A phenylalanine on one of the target's helices, surrounded by leucine and aromatic side chains from the binder, is the landmark of this site. The target is an IrrE N-terminal-like domain-containing protein, and its partner is a 69-residue minibinder.

Target sequence: MTNTKVRIAGLAYDIKYKSGEEMQGNLGLANFNLQEISINYAATEQTQQVAVLHEVLHIISDSFNLKMTEEQVKFLTHGIIAFKHDNPGNTIL

Starting binder: MSREERFAEARRRLESLRTDNEEVNRLIDLVLELLDRYEREYPDDEDDENFIALAIVLAKLVRNGVISF

In silico complex, binder last:
């Protein structure tokens, strides 16, 4: 299940999968100005899914000026990922 | 407003977002659970209002169907 786009509050973000070298070792990066999410394809598929959600939450935080800490984003990311594993038919996120 | 009051109000706001859509309500259940866990696990976090805001915004965006892949 490899996503290449996500819409968040009316804005469309492209999801680009890049090499570990291109990512400089990062798992994910969000560029709000370019509406781009970059994901390290050297990571496992599950780690890539975590990275996508993690960047989506940062985009929401930035878009609504929520000033989330990285720890808060990670806490919510992992909670949602666990939920998705427990509810594989759920399509909401 | 006290921390206890902030979390209680957040829970009330999340409960008010429930619909007849079972998938949305399961996500609201998750967000309520994560809110309770966050309250317990980070008792000294001075940025709890930021977390509460994200939880509510996320629930609203999901409820309104404005996040999609």
């Amino acid at each position: 299940m490899t996503n290449t786009k996500v819409r968040i509050a009316g804005l469309a973000y492209d999801i680009k999968y890049k090499s570990g070298e291109e990512m400089q070792g990062n798992l994910g990066l969000a560029n709000f100005n370019l509406q781009e999410i970059s994901i390290n394809y050297a990571a496992t598929e599950q780690t890539q899914q975590v990275a996508v959600l993690h960047e989506v939450l940062h985009i929401i935080s930035d878009s609504f000026n929520l000033k989330m800490t990285e720890e808060q984003v990670k806490f919510l990311t992992h909670g949602i990922i666990a939920f998705k594993h427990d509810n594989p038919g759920n399509t909401i996120l | 407003m006290s921390r206890e009051e902030r979390f209680a109000e957040a829970r009330r706001r999340l409960e008010s977002l429930r619909t007849d859509n079972e998938e949305v309500n399961r996500l609201i259940d998750l967000v309520l659970e994560l809110l309770d866990r966050y309250e317990r696990e980070y008792p000294d976090d001075e940025d709890d209002e930021n977390f509460i805001a994200l939880a509510i915004v996320l629930a609203k965006l999901v409820r309104n169907g404005v996040i999609s892949f």

Every structure and binding effect here is predicted by computer, and none is measured. Each mutant is made from the baseline, the best design so far, and replaces it only by improving on it.

## Binder positions 30 and 53

Would a mutant with lysine in place of Leu30 and glutamate in place of Ala53 be preferred over the baseline? No, the baseline is predicted to bind far better. Leu30 rests against target Ile80 and Phe83, whereas lysine keeps Phe83 but trades Ile80 for Gly79. Position 53 only grazes target Leu66 either way. Charge on a nonpolar patch may be costly, though neither substitution is tested alone.

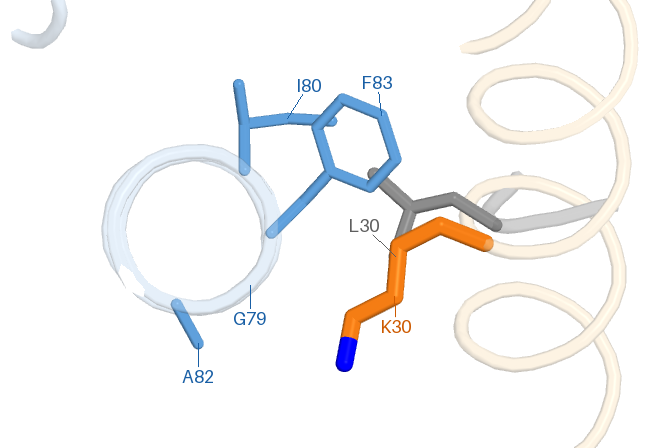
Lysine (orange) in place of Leu30 (gray), with target Gly79, Ile80, Ala82 and Phe83 (blue). These views use one predicted model apiece and draw its polar contacts as dashes; only those that persist from model to model count as bonds in the text.

## Binder position 69

Does asparagine in place of Phe69 do anything to binding? Yes, it greatly weakens predicted binding. The ring lies against target Asn3, Val6, Ile15, Val52 and Leu93, while asparagine finds no lasting contact, probably being too small and polar for this pocket. The backbone hydrogen bond from binder Val66 to target Ala9 also disappears.

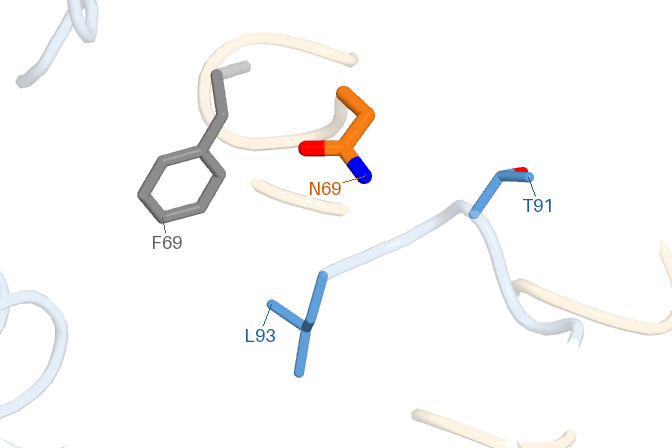
Asparagine in place of Phe69 near target Thr91 and Leu93, with the old binder laid onto the new pose.

## Binder positions 23 and 67

Do serine in place of Glu23 and methionine in place of Ile67 make the association less stable? Yes, the modelled association becomes much less stable. Glu23 hydrogen-bonds to target Thr91 and leans on Ile92, while binder Ile67 meets target Leu93. The mutant cannot be placed reliably, so its contacts offer no explanation.

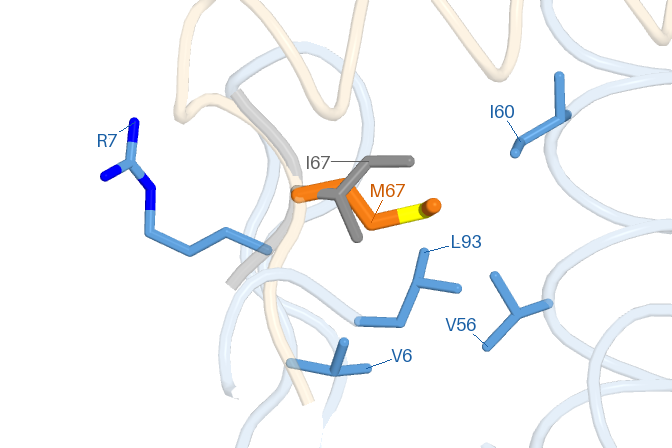
Methionine in place of Ile67, with target Val6, Val56, Ile60 and Leu93.

## Binder positions 47 and 67

Would proline in place of Asp47, with leucine in place of Ile67, be favored for engaging the target? No, the baseline is expected to bind much better. Asp47's backbone hydrogen-bonds to target Gln72, and binder Ile67 touches target Leu93. Proline could distort its loop, but the mutant's position is too uncertain to tell.

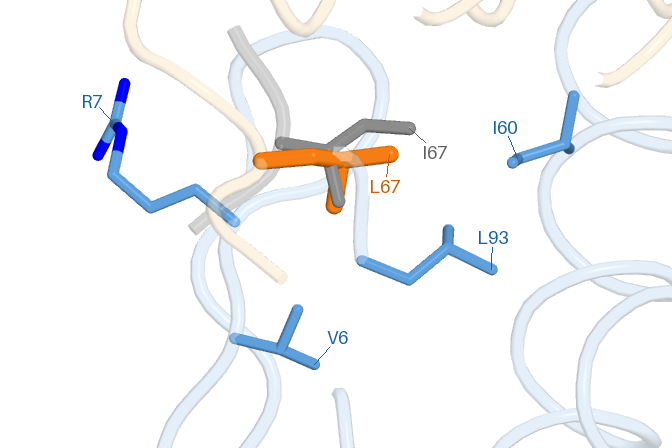
Leucine in place of Ile67, with target Val6, Arg7, Ile60 and Leu93.

## Binder positions 26 and 30

Do alanine in place of Arg26 and phenylalanine in place of Leu30 affect binding at all? Yes, computed binding weakens sharply. Arg26 only brushes target Phe83 and Asn90, while binder Leu30 fits against target Ile80 and Phe83. A ring might crowd that patch, although no dependable structure emerges to show it.

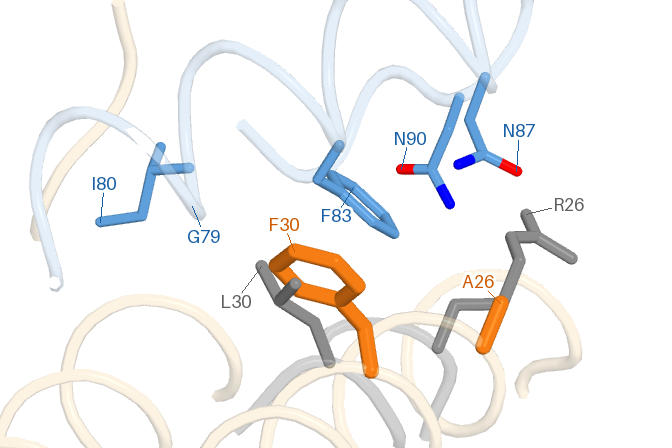
Alanine in place of Arg26 and phenylalanine in place of Leu30, with target Ile80, Phe83 and Asn90.

## Binder position 38

Does arginine in place of Tyr38 destabilize the complex? Yes, it is predicted to be far less stable. Tyrosine lies against target Phe75 and Gln72 and hydrogen-bonds to the latter. Arginine's placement is unresolved, but a flexible, charged chain plausibly makes a poor stand-in for the ring.

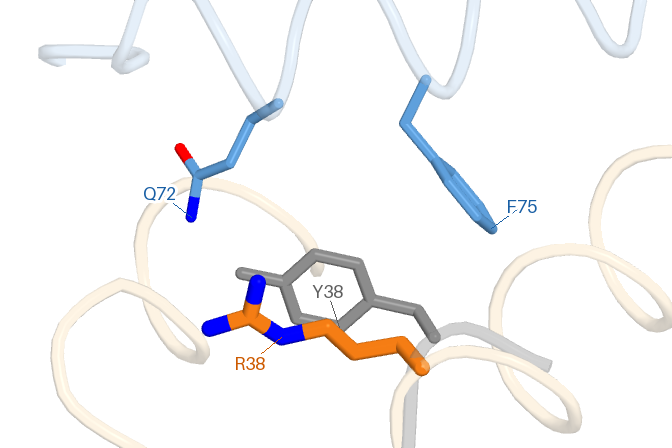
Arginine in place of Tyr38 beside target Gln72 and Phe75, with the mutant laid onto the earlier pose.

## Binder positions 54 and 67

Would methionine in place of Leu54, with leucine in place of Ile67, be preferred over the baseline? Yes, this mutant is predicted to bind far better, and both substitutions enter the baseline. Methionine keeps Leu54's contacts with target Ile60, Leu66, Met68 and Leu76 and also reaches Leu57 and Ser61. Binder position 67 exchanges firm packing against target Leu93 for light contact over a wider patch. Methionine's longer, flexible chain may fill the hydrophobic pocket better, but the credit belongs to the pair.

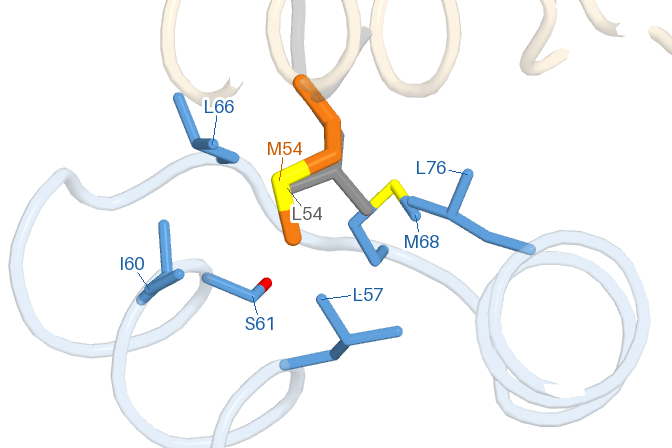
Methionine in place of Leu54, with target Leu57, Ile60, Ser61, Leu66, Met68 and Leu76.

## Binder position 69

Does alanine in place of Phe69 make any difference to binding? Yes, it weakens predicted binding. The ring now contacts target Asn3, Val6, Val56 and Leu93, whereas alanine merely skims Asn3, Lys5 and Val6. Together with the asparagine result, this suggests that the pocket needs hydrophobic bulk.

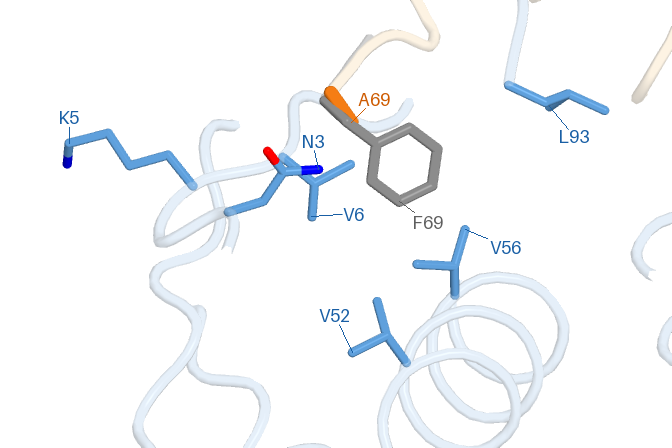
Alanine in place of Phe69, with target Asn3, Val6, Val56 and Leu93.

## Binder positions 23 and 34

Do leucine in place of Glu23 and tyrosine in place of Leu34 loosen the association? Yes, its computed stability falls steeply. Leucine cannot make Glu23's side-chain hydrogen bond to target Thr91, and tyrosine may be too large where binder Leu34 meets target Phe75 and Gly79. Without a trustworthy model of the complex, both explanations are conjecture.

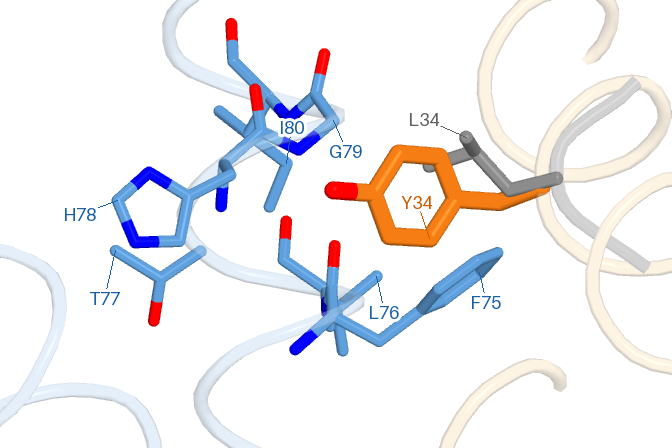
Tyrosine in place of Leu34 near target Phe75 and Gly79, with the mutant laid onto the earlier pose.

## Binder positions 23 and 68

Would glutamine in place of Glu23 and asparagine in place of Ser68 engage the target better? No, the baseline has the stronger predicted binding. Glutamine stays against target Ile92 but hydrogen-bonds to Asn90 instead of Thr91. Binder position 68 keeps its backbone bond to target Arg7. The switch of partner may matter, although a cost from asparagine cannot be excluded.

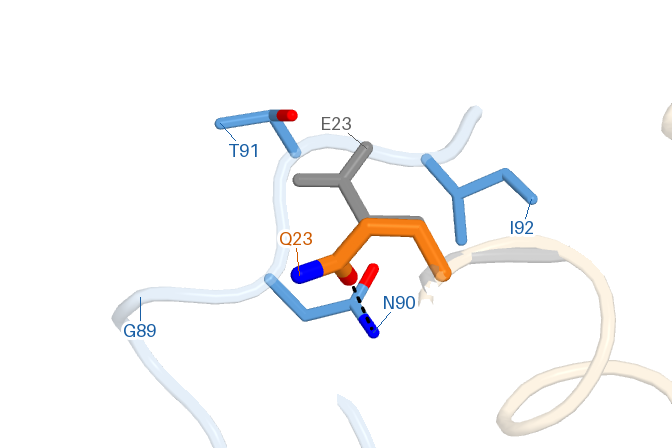
Glutamine in place of Glu23, with target Asn90, Thr91 and Ile92.

## Binder positions 67 and 69

Do arginine in place of Leu67 and isoleucine in place of Phe69 change binding at all? Yes, modelled binding weakens. Leucine's light contacts and the ring's packing vanish, and neither new residue settles on the target. The backbone bonds to target Arg7 and Ala9 go too, suggesting that the old side chains help hold the binder's tail down.

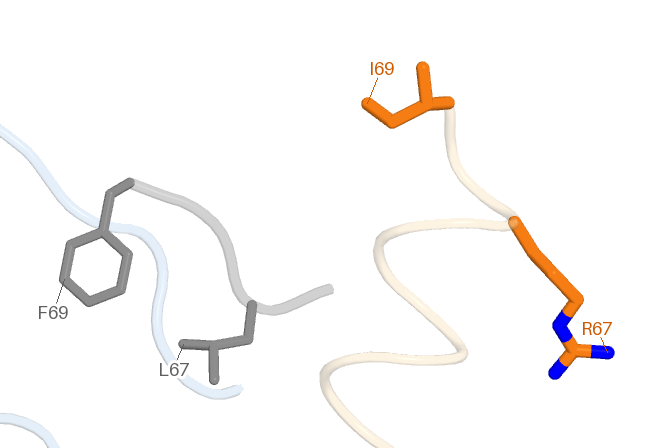
Arginine in place of Leu67 and isoleucine in place of Phe69, with the old binder laid onto the new pose.

## Binder position 66

Does glutamate in place of Val66 make the association less stable? No, it is predicted to become more stable, and Glu66 joins the baseline. The backbone bond to target Ala9 survives, though valine's packing there is lost. Elsewhere, binder Glu23 gains a hydrogen bond to the backbone of target Thr91. Glutamate may suit an exposed position, but the local contacts do not explain the gain.

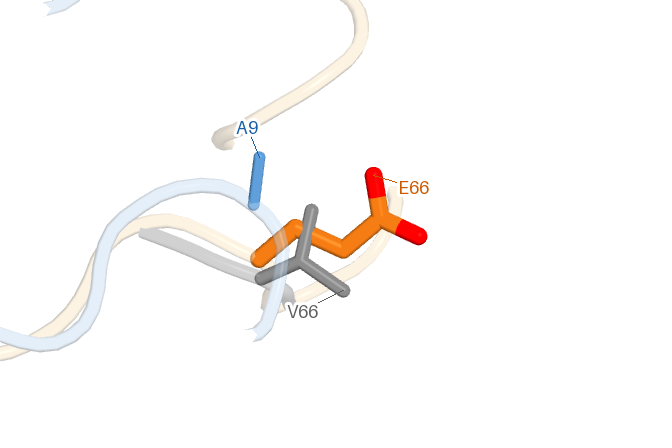
Glutamate in place of Val66, beside target Ala9.

## Binder positions 57 and 62

Would arginine in place of Val57, with isoleucine in place of Val62, be preferred? No, the baseline is computed to bind far better. Arginine retains valine's contacts with target Phe64 and Leu66, but brings charge to that greasy surface. Isoleucine only grazes target Ile92, where valine sits snugly. Either change could be responsible.

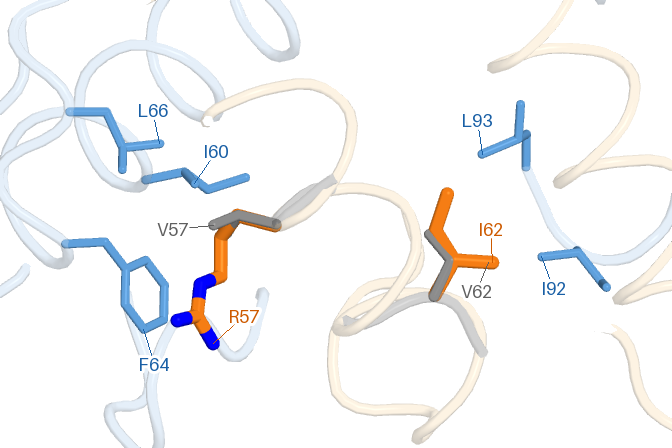
Arginine in place of Val57 and isoleucine in place of Val62, with target Phe64, Leu66 and Ile92.

## Binder positions 54 and 67

Do alanine in place of Met54 and valine in place of Leu67 do anything to binding? Yes, they are predicted to weaken it greatly. Of methionine's partners, alanine reaches only target Met68. Binder position 67 shifts from target Leu93 to Ile8, and the backbone bond to target Arg7 is lost. An emptied pocket and a loosened tail may both contribute.

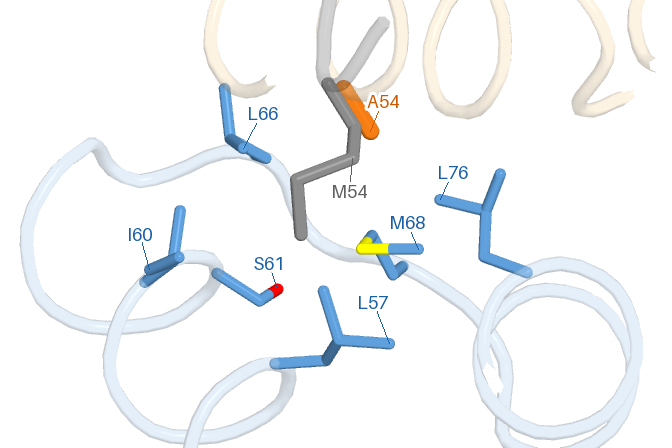
Alanine in place of Met54, with target Leu57, Ile60, Ser61, Leu66, Met68 and Leu76.

## Binder position 41

Does methionine in place of Glu41 destabilize the association? No, predicted stability is about the same, so the baseline stays. Methionine settles against target Phe75, which glutamate hardly reaches. Perhaps that ring is already covered well enough for extra packing to add little.

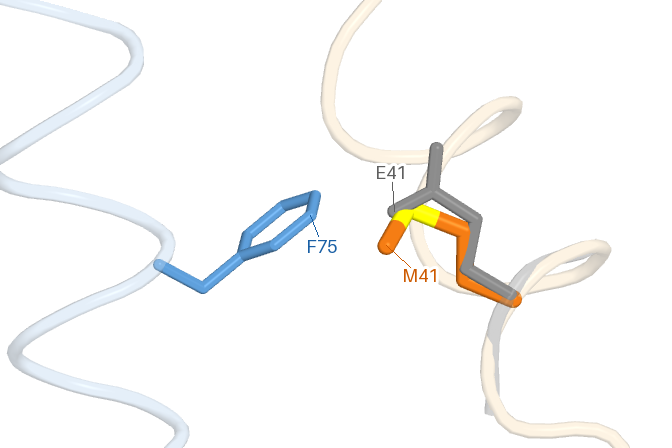
Methionine in place of Glu41, beside target Phe75.

## Binder position 38

Would phenylalanine in place of Tyr38 be favored over the baseline? No, neither is expected to bind better, and tyrosine stays. Packing against target Gln72 and Phe75 persists, while the hydrogen bond to Gln72 disappears, as does that from binder Tyr42 to target Glu71. Given the arginine result, the ring seems to matter more than its hydroxyl.

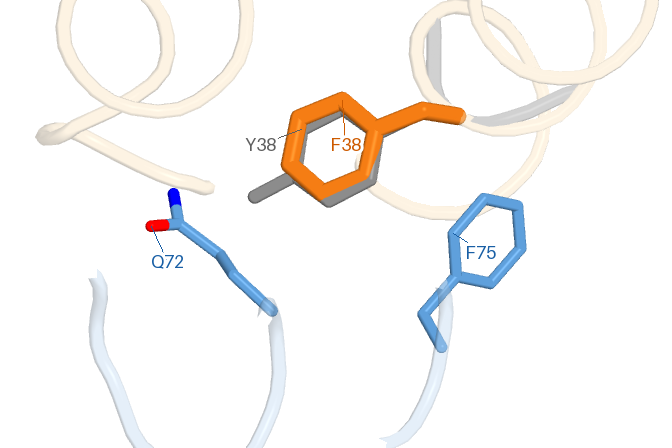
Phenylalanine in place of Tyr38, with target Gln72 and Phe75.

## Binder position 24

Does leucine in place of Val24 affect binding at all? Not really, it is neutral in the prediction and is not kept. Both side chains just brush target Ile92, so the added length apparently finds nothing more to grip.

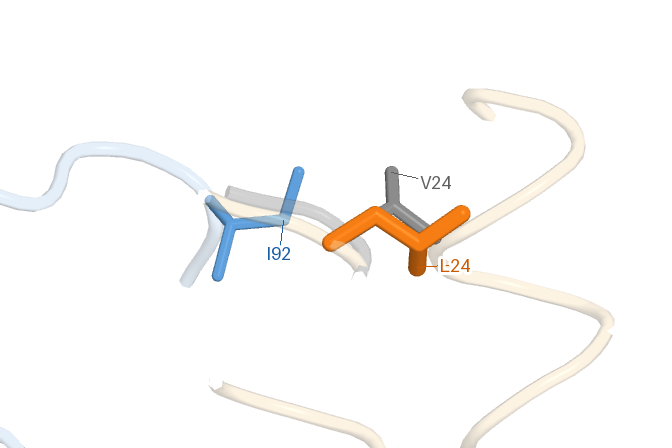
Leucine in place of Val24, beside target Ile92.

## What this target wants

The best design carries methionine in place of Leu54, glutamate in place of Val66 and leucine in place of Ile67. Its interface is modelled with confidence, and it is predicted to bind far better than the starting binder.

Final binder: MSREERFAEARRRLESLRTDNEEVNRLIDLVLELLDRYEREYPDDEDDENFIAMAIVLAKLVRNGELSF

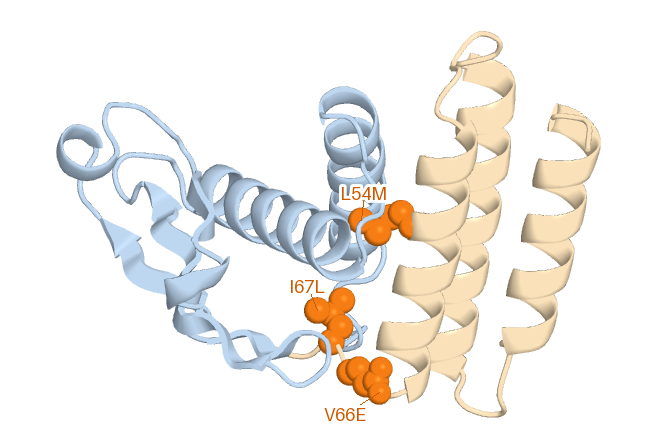
The whole final complex, with the target pale blue, the binder pale orange and the side chains that differ from the start as orange spheres.

The predictions favor a largely hydrophobic face on the binder's second and third helices. Met54, introduced alongside Leu67, reaches into the pocket around target Ile60, Met68 and Leu76. Binder position 38 suits an aromatic ring against target Phe75, while binder Leu30, Leu34, Val57 and Val62 cover neighboring nonpolar patches with modest aliphatic side chains.

In the binder's tail, they favor a nonpolar residue at 67, the bulky ring of Phe69, and backbone bonds from positions 66 and 68 to target Ala9 and Arg7. Glutamate fits at binder position 66, and at 23, where it bonds to target Thr91.

The predictions discourage shrinking binder Phe69 or putting arginine at 38. With less certainty, because those substitutions come in pairs, they also discourage positive charge at binder positions 30, 57 and 67, large rings at 30 and 34, proline at 47, a small side chain at 54, and replacing Glu23. Extra hydrophobic surface at 24 or 41 brings no predicted benefit.